# A nanobody against an anti-anti-sigma factor, swap by swap

On the anti-anti-sigma factor of Amycolatopsis xylanica, two helical stretches and their neighbouring loops form a largely hydrophobic surface, interrupted by charged side chains. A designed nanobody of 121 residues covered this patch.

Target sequence: MDFTMTKTEQAGIEVLTVIGDIDALSVTEFAEIVSAAVESTCDRPVKAFVLDMNSVSFCSVGGLDVLLTAQRKARSAGVHMAVTAGTPVMDRVLTLADPARTVAAYSDREHAVRQCALTTSMV

Starting nanobody: QVQLVESGGGLVQAGGSLRLSCAASGFTFRDYYVHWYRQAPGKEREWVAAIYIRSGFTHYADSVKGRFTISRDNAKNTVYLQMNSLKPEDTAVYYCNVLVDDEGREYYEYWGQGTQVTVSS

Structure prediction before any mutation:
């Protein structure tokens, strides 16, 4: 099982859309993509991006670790990572793995983009 | 049959140290999280720390960062919480929690019975 990722831009905010499964076969590639997104966003004028996971069918506990690790890296780099988790799968997994709510999660892409824009304009 | 057994709790003076253990048995999962939670009387359960068993990556609540260290011994199927510079507000029952997935279907949590930590001033 695997996933695809597409990159778009909405209202000046980069959006990475993930479609499919994050499991033992795909989690390493997922980690590389998310880490690269944090690093590349560091070099952009707008220090925020959206990871749209509303088309993810399953996210293993390894995929959860990628999100938590990426959130820590993003915070250290001054990057705002907003994750969409409006499906039962993603909502449940973040509730279980991120009880401190360290990952900024939103139900839909529009809300996540708006929050990214607000966060960066306040600077 | 999944079993989680916490140990190492007790009474300690403020500024002291304790090491908690969570020994896991009865499952064959190789890909799971271990969380430590704590609950003081009359308060909601609070997350403390986590370790992803496969990678050894650790995560901490801000209230314990720099004072607590979570670690693992995979040969013993045991996770530890080293608690240094203890404060009276660390007084709580500490619970070990295992989070697993069944490779594409569901997530499962398993809980230990808890171990009491009491920090006197």
């Amino acid at each position: 099982m695997d996933f695809t990722m597409t990159k778009t831009e909405q209202a000046g905010i980069e959006v990475l859309t993930v479609i499919g499964d994050i499991d033992a076969l795909s989690v390493t590639e997922f980690a590389e993509i998310v880490s690269a997104a944090v690093e590349s966003t560091c070099d952009r004028p707008v220090k925020a991006f959206v990871l749209d996971m509303n088309s993810v069918s399953f996210c293993s506990v390894g995929g959860l670790d990628v999100l938590l690790t990426a959130q820590r890296k993003a915070r250290s780099a001054g990057v705002h990572m907003a994750v969409t988790a409006g499906t039962p799968v993603m909502d449940r997994v973040l509730t279980l793995a991120d009880p401190a709510r360290t990952v900024a999660a939103y139900s839909d892409r529009e809300h996540a983009v708006r929050q990214c824009a607000l966060t960066t304009s306040m600077v | 049959q999944v079993q989680l057994v916490e140990s190492g709790g007790g009474l300690v003076q403020a500024g002291g140290s304790l090491r908690l253990s969570c020994a896991a048995s009865g499952f064959t999962f190789r890909d799971y999280y271990v969380h430590w939670y704590r609950q003081a009387p009359g308060k909601e359960r609070e997350w403390v720390a986590a370790i992803y068993i496969r990678s050894g990556f650790t995560h901490y609540a801000d209230s314990v960062k720099g004072r607590f260290t979570i670690s693992r011994d995979n040969a013993k199927n045991t996770v530890y919480l080293q608690m240094n510079s203890l404060k009276p507000e660390d007084t709580a029952v500490y619970y070990c929690n295992v989070l697993v997935d069944d490779e594409g279907r569901e997530y499962y949590e398993y809980w230990g019975q808890g171990t009491q930590v009491t920090v006197s001033s």

The nanobody's CDR2 loop lay along the target helix running from Val61 through Asp65 to Arg72. CDR3 reached the target's Phe58 loop and the helix bearing Val93 and Leu96, while CDR1 touched both helices. A script chose the swaps, making each mutant from the best design so far. All structures were modelled, so every effect on binding is a prediction, not a measurement.

## Around the target's Val61

The first mutant was p.Tyr52Phe + p.Val100Gly. In CDR2, Tyr52 rested on target Val61, Gly62 and Asp65, while Val100 in CDR3 only grazed that valine. Predicted binding moved upward, and both swaps were carried forward. Phe52 kept the same partners, Gly100 stayed marginal, and binder Tyr33 gained contact with target Ala97. The hydroxyl at position 52 seemed dispensable, but neither swap could be credited alone.

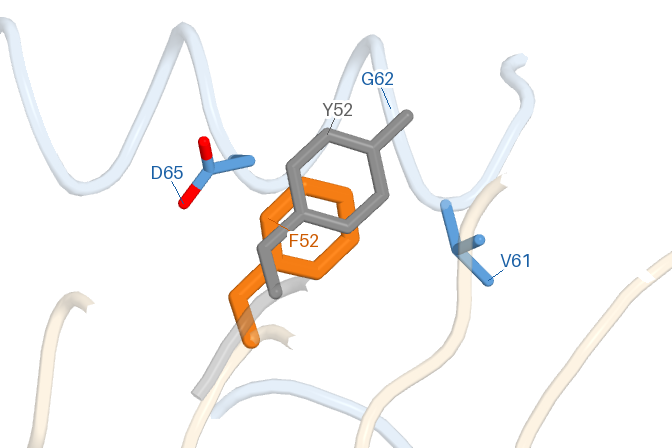
The p.Tyr52Phe swap, with the old side chain in gray, the new one in orange, and target Val61, Gly62 and Asp65 in blue. In every panel, a dashed line is a polar contact in that particular model; the text follows the consensus of the predictions, so the two can differ.

Next came p.Phe52Asn + p.Asp101Pro. It replaced that ring along with a CDR3 aspartate that touched target Phe58, Ser60 and Val61 and hydrogen-bonded to the Val61 backbone. The modelled interaction lost a great deal of strength against the best design so far. No reliable pose emerged. Proline cannot supply the aspartate's hydrogen bond and asparagine covers less surface than a ring, so either could have contributed.

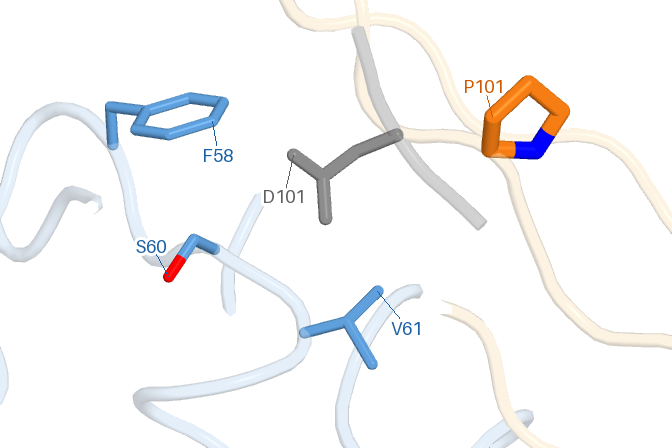
The p.Asp101Pro swap beside target Phe58, Ser60 and Val61.

In p.Asp31Thr + p.Gly100Phe, both original residues were peripheral: Asp31 in CDR1 brushed target Val61 and Gly62, and Gly100 brushed only the valine. The pair reduced predicted affinity. Thr31 settled against target Val61, Phe100 hardly reached it, and binder Tyr33 lost target Ala97. The added ring apparently bought no useful surface, though the cost could have come from either swap.

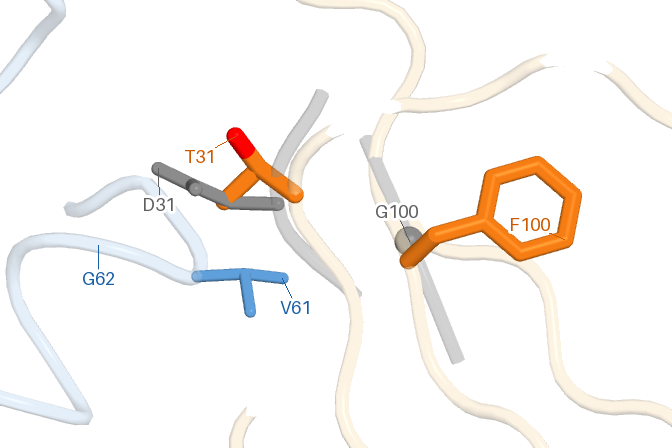
The p.Asp31Thr + p.Gly100Phe swaps near target Val61 and Gly62.

The mutant p.Asp101Tyr + p.Tyr107Phe altered two CDR3 residues bonded to the target's backbone, Asp101 at Val61 and Tyr107 at Cys59. Tyr107 also leaned on target Phe58, Val93 and Leu96. Interaction was predicted to be strongly disfavoured. The model could not place this binder with confidence. Removing a carboxylate and a hydroxyl may have undone both backbone bonds at once.

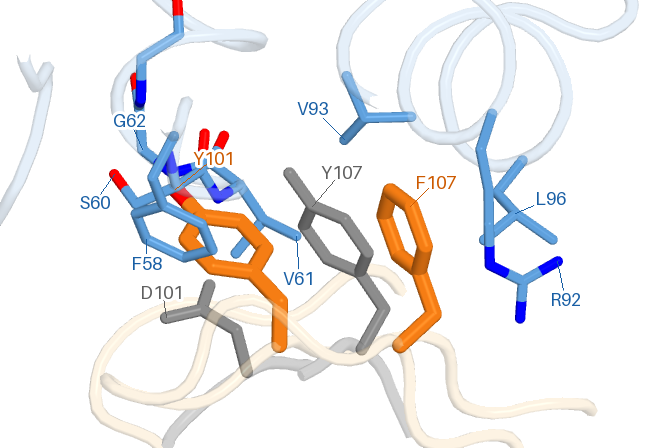
The p.Asp101Tyr + p.Tyr107Phe mutant laid onto the earlier design's pose, with target residues including Phe58, Val61, Val93 and Leu96.

## Across the two helices

In p.His35Val + p.Ser55Phe, two polar residues became hydrophobic. His35 in CDR1 had hydrogen-bonded to the backbone of target Leu96 and touched Ala97 and Pro99, while Ser55 in CDR2 had bonded to target Asp65. Binding appeared diminished in the model. Val35 scarcely reached target Leu96, and Phe55 lay against Asp65 without a bond. Binder Thr58, His59 and Leu99 also lost contacts. The new side chains probably offered too little to replace the polar links.

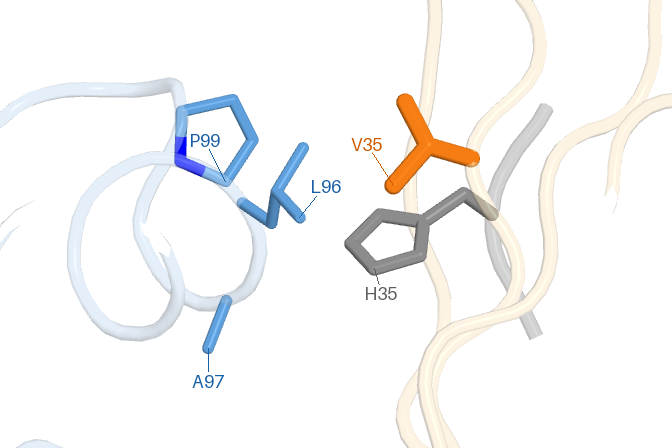
The p.His35Val swap beside target Leu96, Ala97 and Pro99.

The pair p.Tyr32Trp + p.Leu99Ile changed a CDR1 residue that skimmed target Val61 and a CDR3 leucine touching target Val61, Leu96 and Ala97. The complex was computed to be about equally stable, and the swaps were not kept. Trp32 stayed peripheral and Ile99 retained only target Leu96, suggesting some tolerance for a similarly sized side chain at position 99.

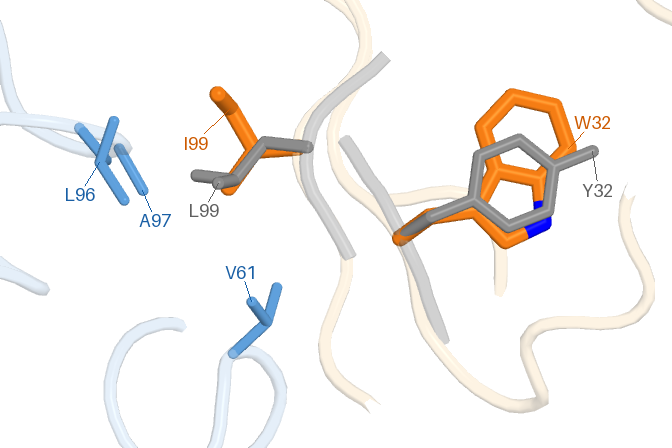
The p.Tyr32Trp + p.Leu99Ile swaps with target Val61, Leu96 and Ala97.

## The target's Asp65 and its surroundings

On its own, p.Phe52Arg put a positive charge in place of the ring covering target Val61, Gly62 and Asp65. Per the model, binding dropped sharply. Arg52 formed a salt bridge with that aspartate but left the valine and glycine. Binder Thr58 also lost its backbone bond to target Arg72, and binder His59 lost target Leu68. An ion pair must compete with water, and this one probably could not repay the lost packing.

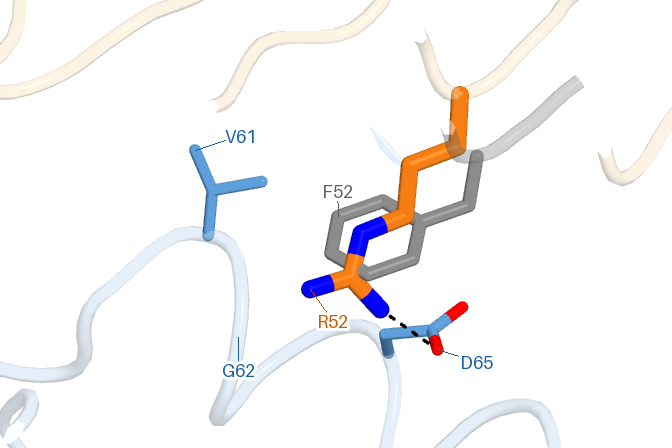
The p.Phe52Arg swap against target Val61, Gly62 and Asp65.

With p.Phe52Tyr + p.His59Phe, the same ring regained its hydroxyl, and CDR2 gave up a histidine that touched target Leu68 and hydrogen-bonded to Arg72. The predicted interaction lost strength. Both new rings kept their predecessors' packing partners, and binder Tyr33 gained a bond to the backbone of target Asp65, but Phe59 could not bond to the arginine. That loss, the restored hydroxyl or both may have been responsible.

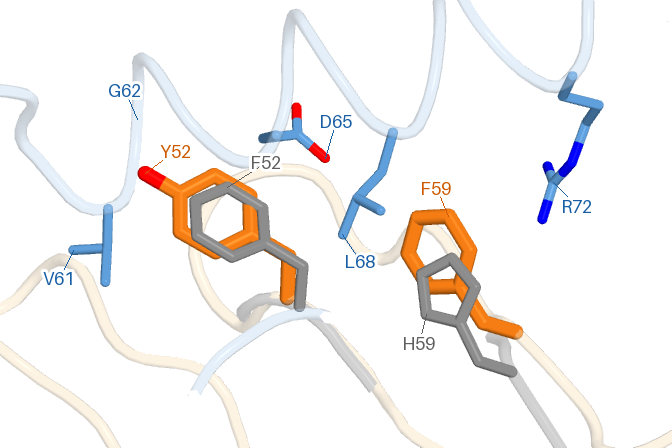
The p.Phe52Tyr + p.His59Phe swaps along target Val61, Gly62, Asp65, Leu68 and Arg72.

The mutant p.Ser55Ala + p.Tyr107Glu removed the hydroxyl bonded to target Asp65, along with the tyrosine that linked target Phe58 and Cys59 to Val93 and Leu96. These swaps greatly reduced computed affinity. With no dependable pose, the cause remained uncertain, although a charged glutamate would plausibly sit poorly among the tyrosine's hydrophobic neighbours.

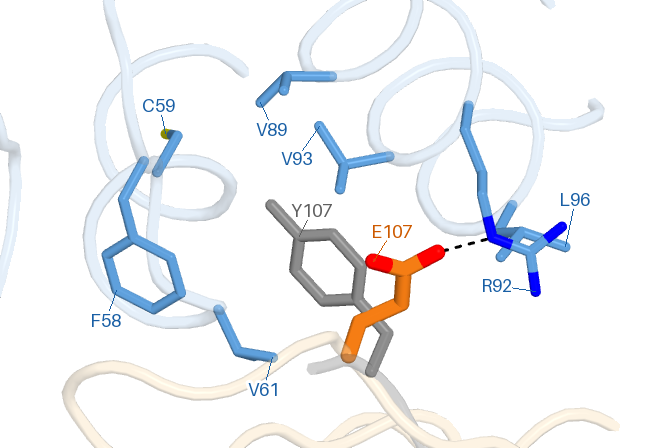
The p.Tyr107Glu swap among target residues including Phe58, Cys59, Val93 and Leu96.

The single swap p.Gly100Met added a long, flexible side chain where glycine had only grazed target Val61. Interaction was expected to be essentially unaffected, and glycine stayed. Methionine made equally faint contact, suggesting that this position had little direct role in the interface.

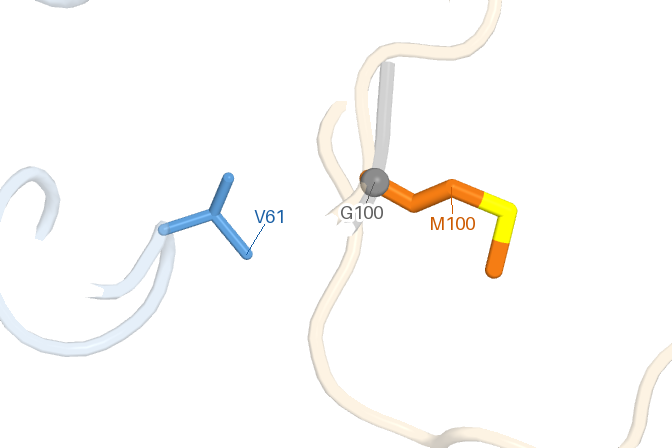
The p.Gly100Met swap near target Val61.

Then p.Ser55Thr added a methyl group to the serine that hydrogen-bonded to target Asp65. Modelled binding appeared enhanced, and Thr55 joined Phe52 and Gly100 in the best design so far. The contacts did not explain the gain, since threonine made only glancing contact with the aspartate and the bond was absent.

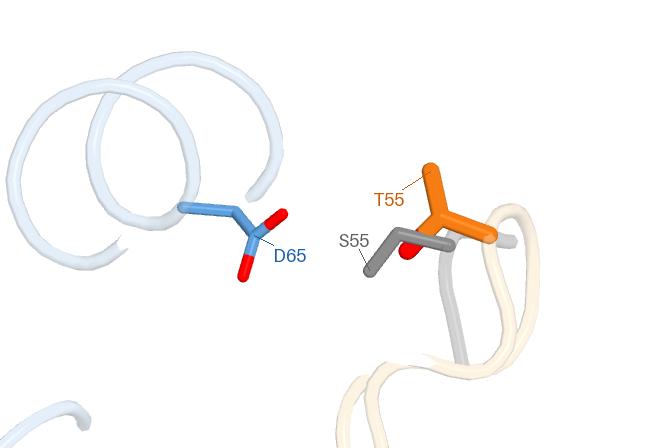
The p.Ser55Thr swap beside target Asp65.

## The helix faces at target Leu96 and Thr69

In CDR3, p.Leu99Trp enlarged a residue that now rested on target Leu96 and Ala97. The predicted complex was far less stable. Tryptophan kept those partners and added target Val61, Leu64 and Val93, but binder Tyr33, Phe52 and Phe57 lost their packing against target Asp65, Gly62 and Thr69, respectively. The bulky ring may have wedged the other loops away from their helix.

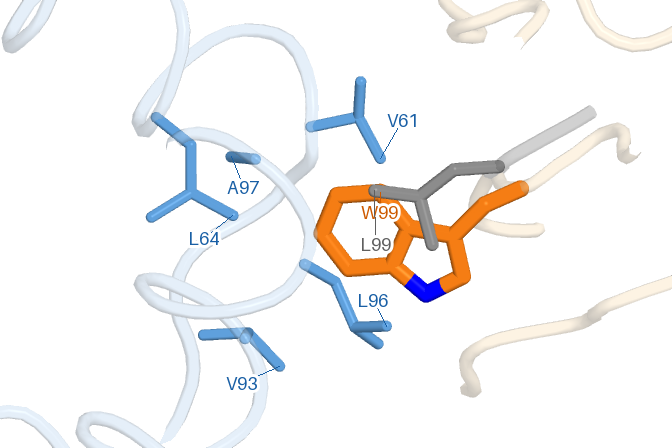
The p.Leu99Trp swap among target Val61, Leu64, Val93, Leu96 and Ala97.

The mutant p.Phe57Ile + p.Gly100Met replaced a CDR2 ring lying on target Thr69 and the glycine skirting target Val61. Computed binding moved steeply downward. Ile57 still touched the threonine and Met100 remained marginal. Binder His59 lost its bond to target Arg72, although binder His35 and Tyr107 gained contacts. Because methionine alone had been neutral in an earlier design, losing the ring was the likelier cause.

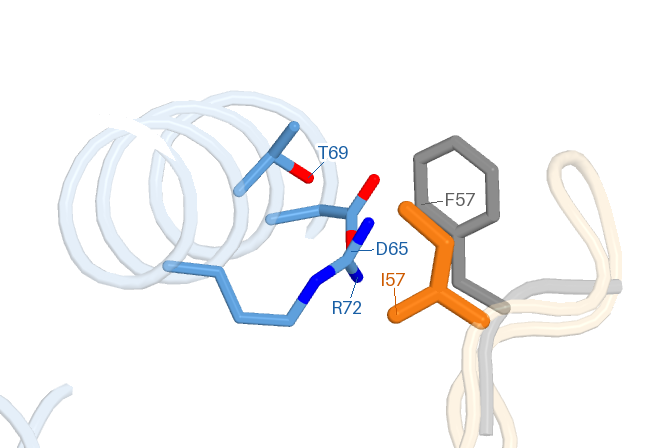
The p.Phe57Ile swap with target Asp65, Thr69 and Arg72.

## The CDR1 rim and the aromatic contacts

The swap p.Phe29Thr changed a CDR1 residue with no consistent target contact. The modelled interaction gained strength, and the swap was kept. Thr29 had no regular partner either, but other contacts shifted. Binder Tyr33 bonded to the backbone of target Asp65, binder Thr55 bonded to the same residue, and binder His35 met target Ala97. Meanwhile, binder His59 lost its bond to target Arg72, and binder Asp101 stopped packing against target Val61. An indirect effect on loop shape seemed plausible.

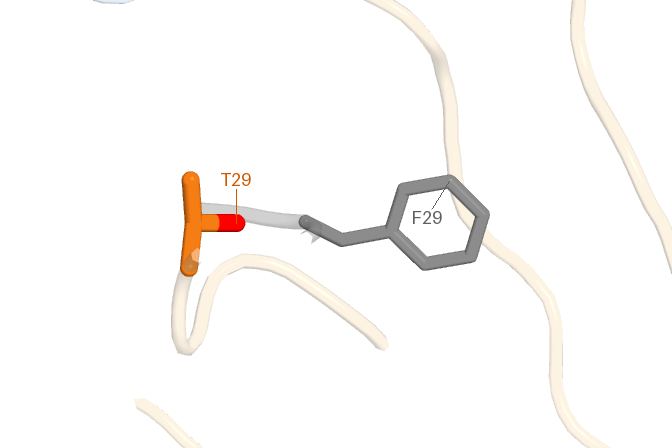
The p.Phe29Thr swap, with the old binder laid onto the new pose.

Two rings were replaced in p.Phe57Ser + p.Tyr107Pro. Phe57 now covered target Leu68, Thr69 and Arg72, while Tyr107 touched target Phe58, Cys59, Val61, Val89 and Val93 and bonded to the Cys59 backbone. The model heavily disfavoured this interaction. Ser57 hydrogen-bonded to target Asp65 and Thr69, Pro107 reached only target Val93 and Leu96, and binder Glu106 formed a salt bridge with target Arg92. The new polar links apparently could not make up for what the rings had supplied.

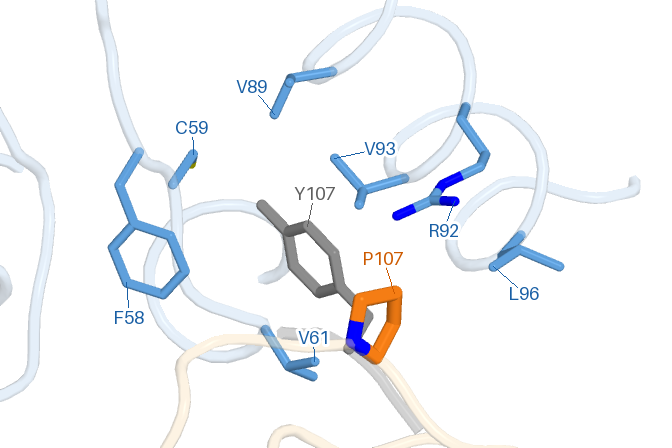
The p.Tyr107Pro swap with target residues including Phe58, Cys59, Arg92, Val93 and Leu96.

Back in CDR1, p.Asp31Glu lengthened an acidic side chain that just brushed target Val61. Binding appeared weaker in the prediction. Glu31 skimmed target Val61 and Gly62, binder Arg105 gained salt bridges to target Asp21 and Asp23, and binder His35 lost target Ala97. These mixed changes gave no clear explanation.

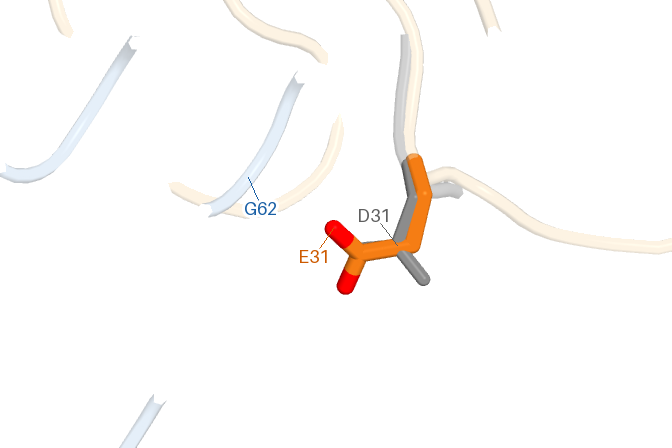
The p.Asp31Glu swap near target Gly62.

The pair p.Tyr32Arg + p.Phe52Tyr changed a residue at the fringe of target Val61 and the ring over target Val61, Gly62 and Asp65. The complex was predicted to be much less stable. Both positions kept their contacts, but binder Tyr33 lost its bond to the backbone of target Asp65, binder Thr55 lost its bond to that aspartate, and binder Leu99 left target Val61. Either swap might have disturbed the surrounding fit.

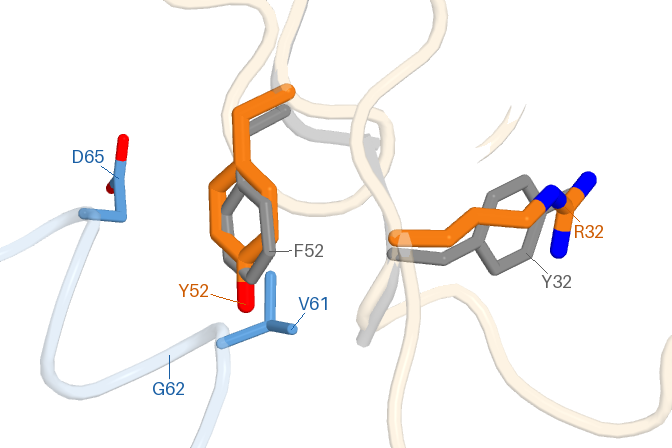
The p.Tyr32Arg + p.Phe52Tyr swaps beside target Val61, Gly62 and Asp65.

Made alone, p.Tyr107Pro removed the side chain that bonded to the backbone of target Cys59 and nestled among Phe58, Val61, Val89 and Val93. It cut predicted affinity severely. Proline retained only target Val93, and binder His35, Leu99 and Asp101 lost packing against target Ala97, Val61 and Phe58, respectively. This swap was therefore enough for a large loss, probably because it removed both ring and hydroxyl while constraining the CDR3 backbone.

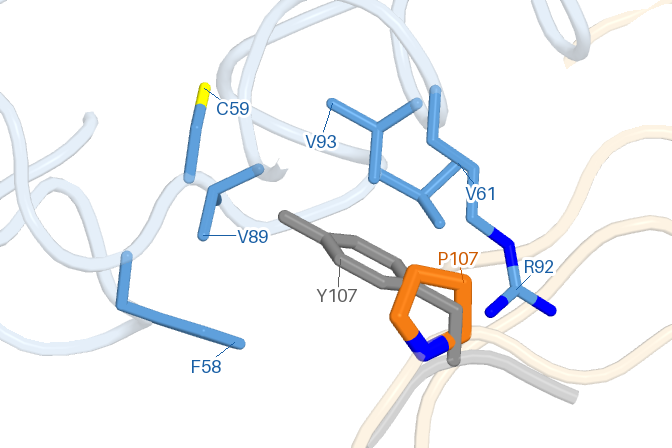
The p.Tyr107Pro swap among target Phe58, Cys59, Val61, Val89, Arg92 and Val93.

## The whole interface

The best design overall carried p.Phe29Thr + p.Tyr52Phe + p.Ser55Thr + p.Val100Gly. It was predicted to bind far better than the starting nanobody, with a confidently modelled interface.

Final nanobody: QVQLVESGGGLVQAGGSLRLSCAASGFTTRDYYVHWYRQAPGKEREWVAAIFIRTGFTHYADSVKGRFTISRDNAKNTVYLQMNSLKPEDTAVYYCNVLGDDEGREYYEYWGQGTQVTVSS

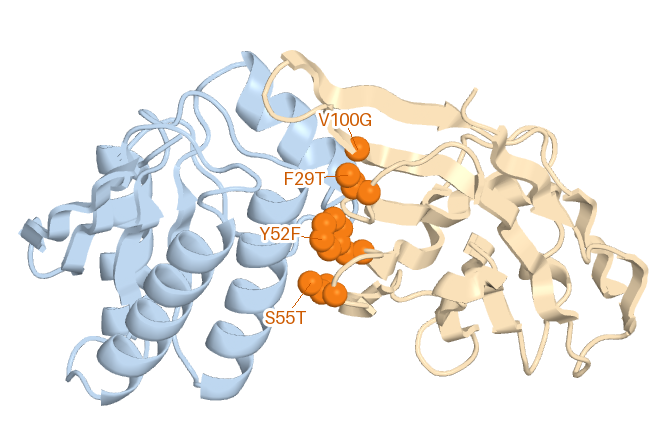
The final complex, with the target in pale blue, the binder in pale orange and the side chains that differ from the start as orange spheres.

Along the target helix from Val61 to Arg72, the predictions favoured aromatic cover from binder Phe52 and Phe57, with a small hydroxyl-bearing residue, preferably threonine, at binder position 55 beside target Asp65. In CDR3, they favoured Tyr107 for its hydrophobic packing and backbone hydrogen bond, and a leucine-sized side chain at position 99. Binder Asp101 and His35 also looked worth keeping, though they were changed only in pairs. Binder Tyr33, Trp47, Thr58 and Glu109 completed the interface but were never varied.

Away from the main contacts, the predictions preferred threonine to phenylalanine at binder position 29 and aspartate to glutamate at 31, and accepted glycine or methionine at 100. They argued against arginine at 52, tryptophan at 99, proline at 107 and, less directly, losing the ring at 57. Above all, they favoured keeping the loops seated together on this surface over gaining a salt bridge or extra packing at a single spot.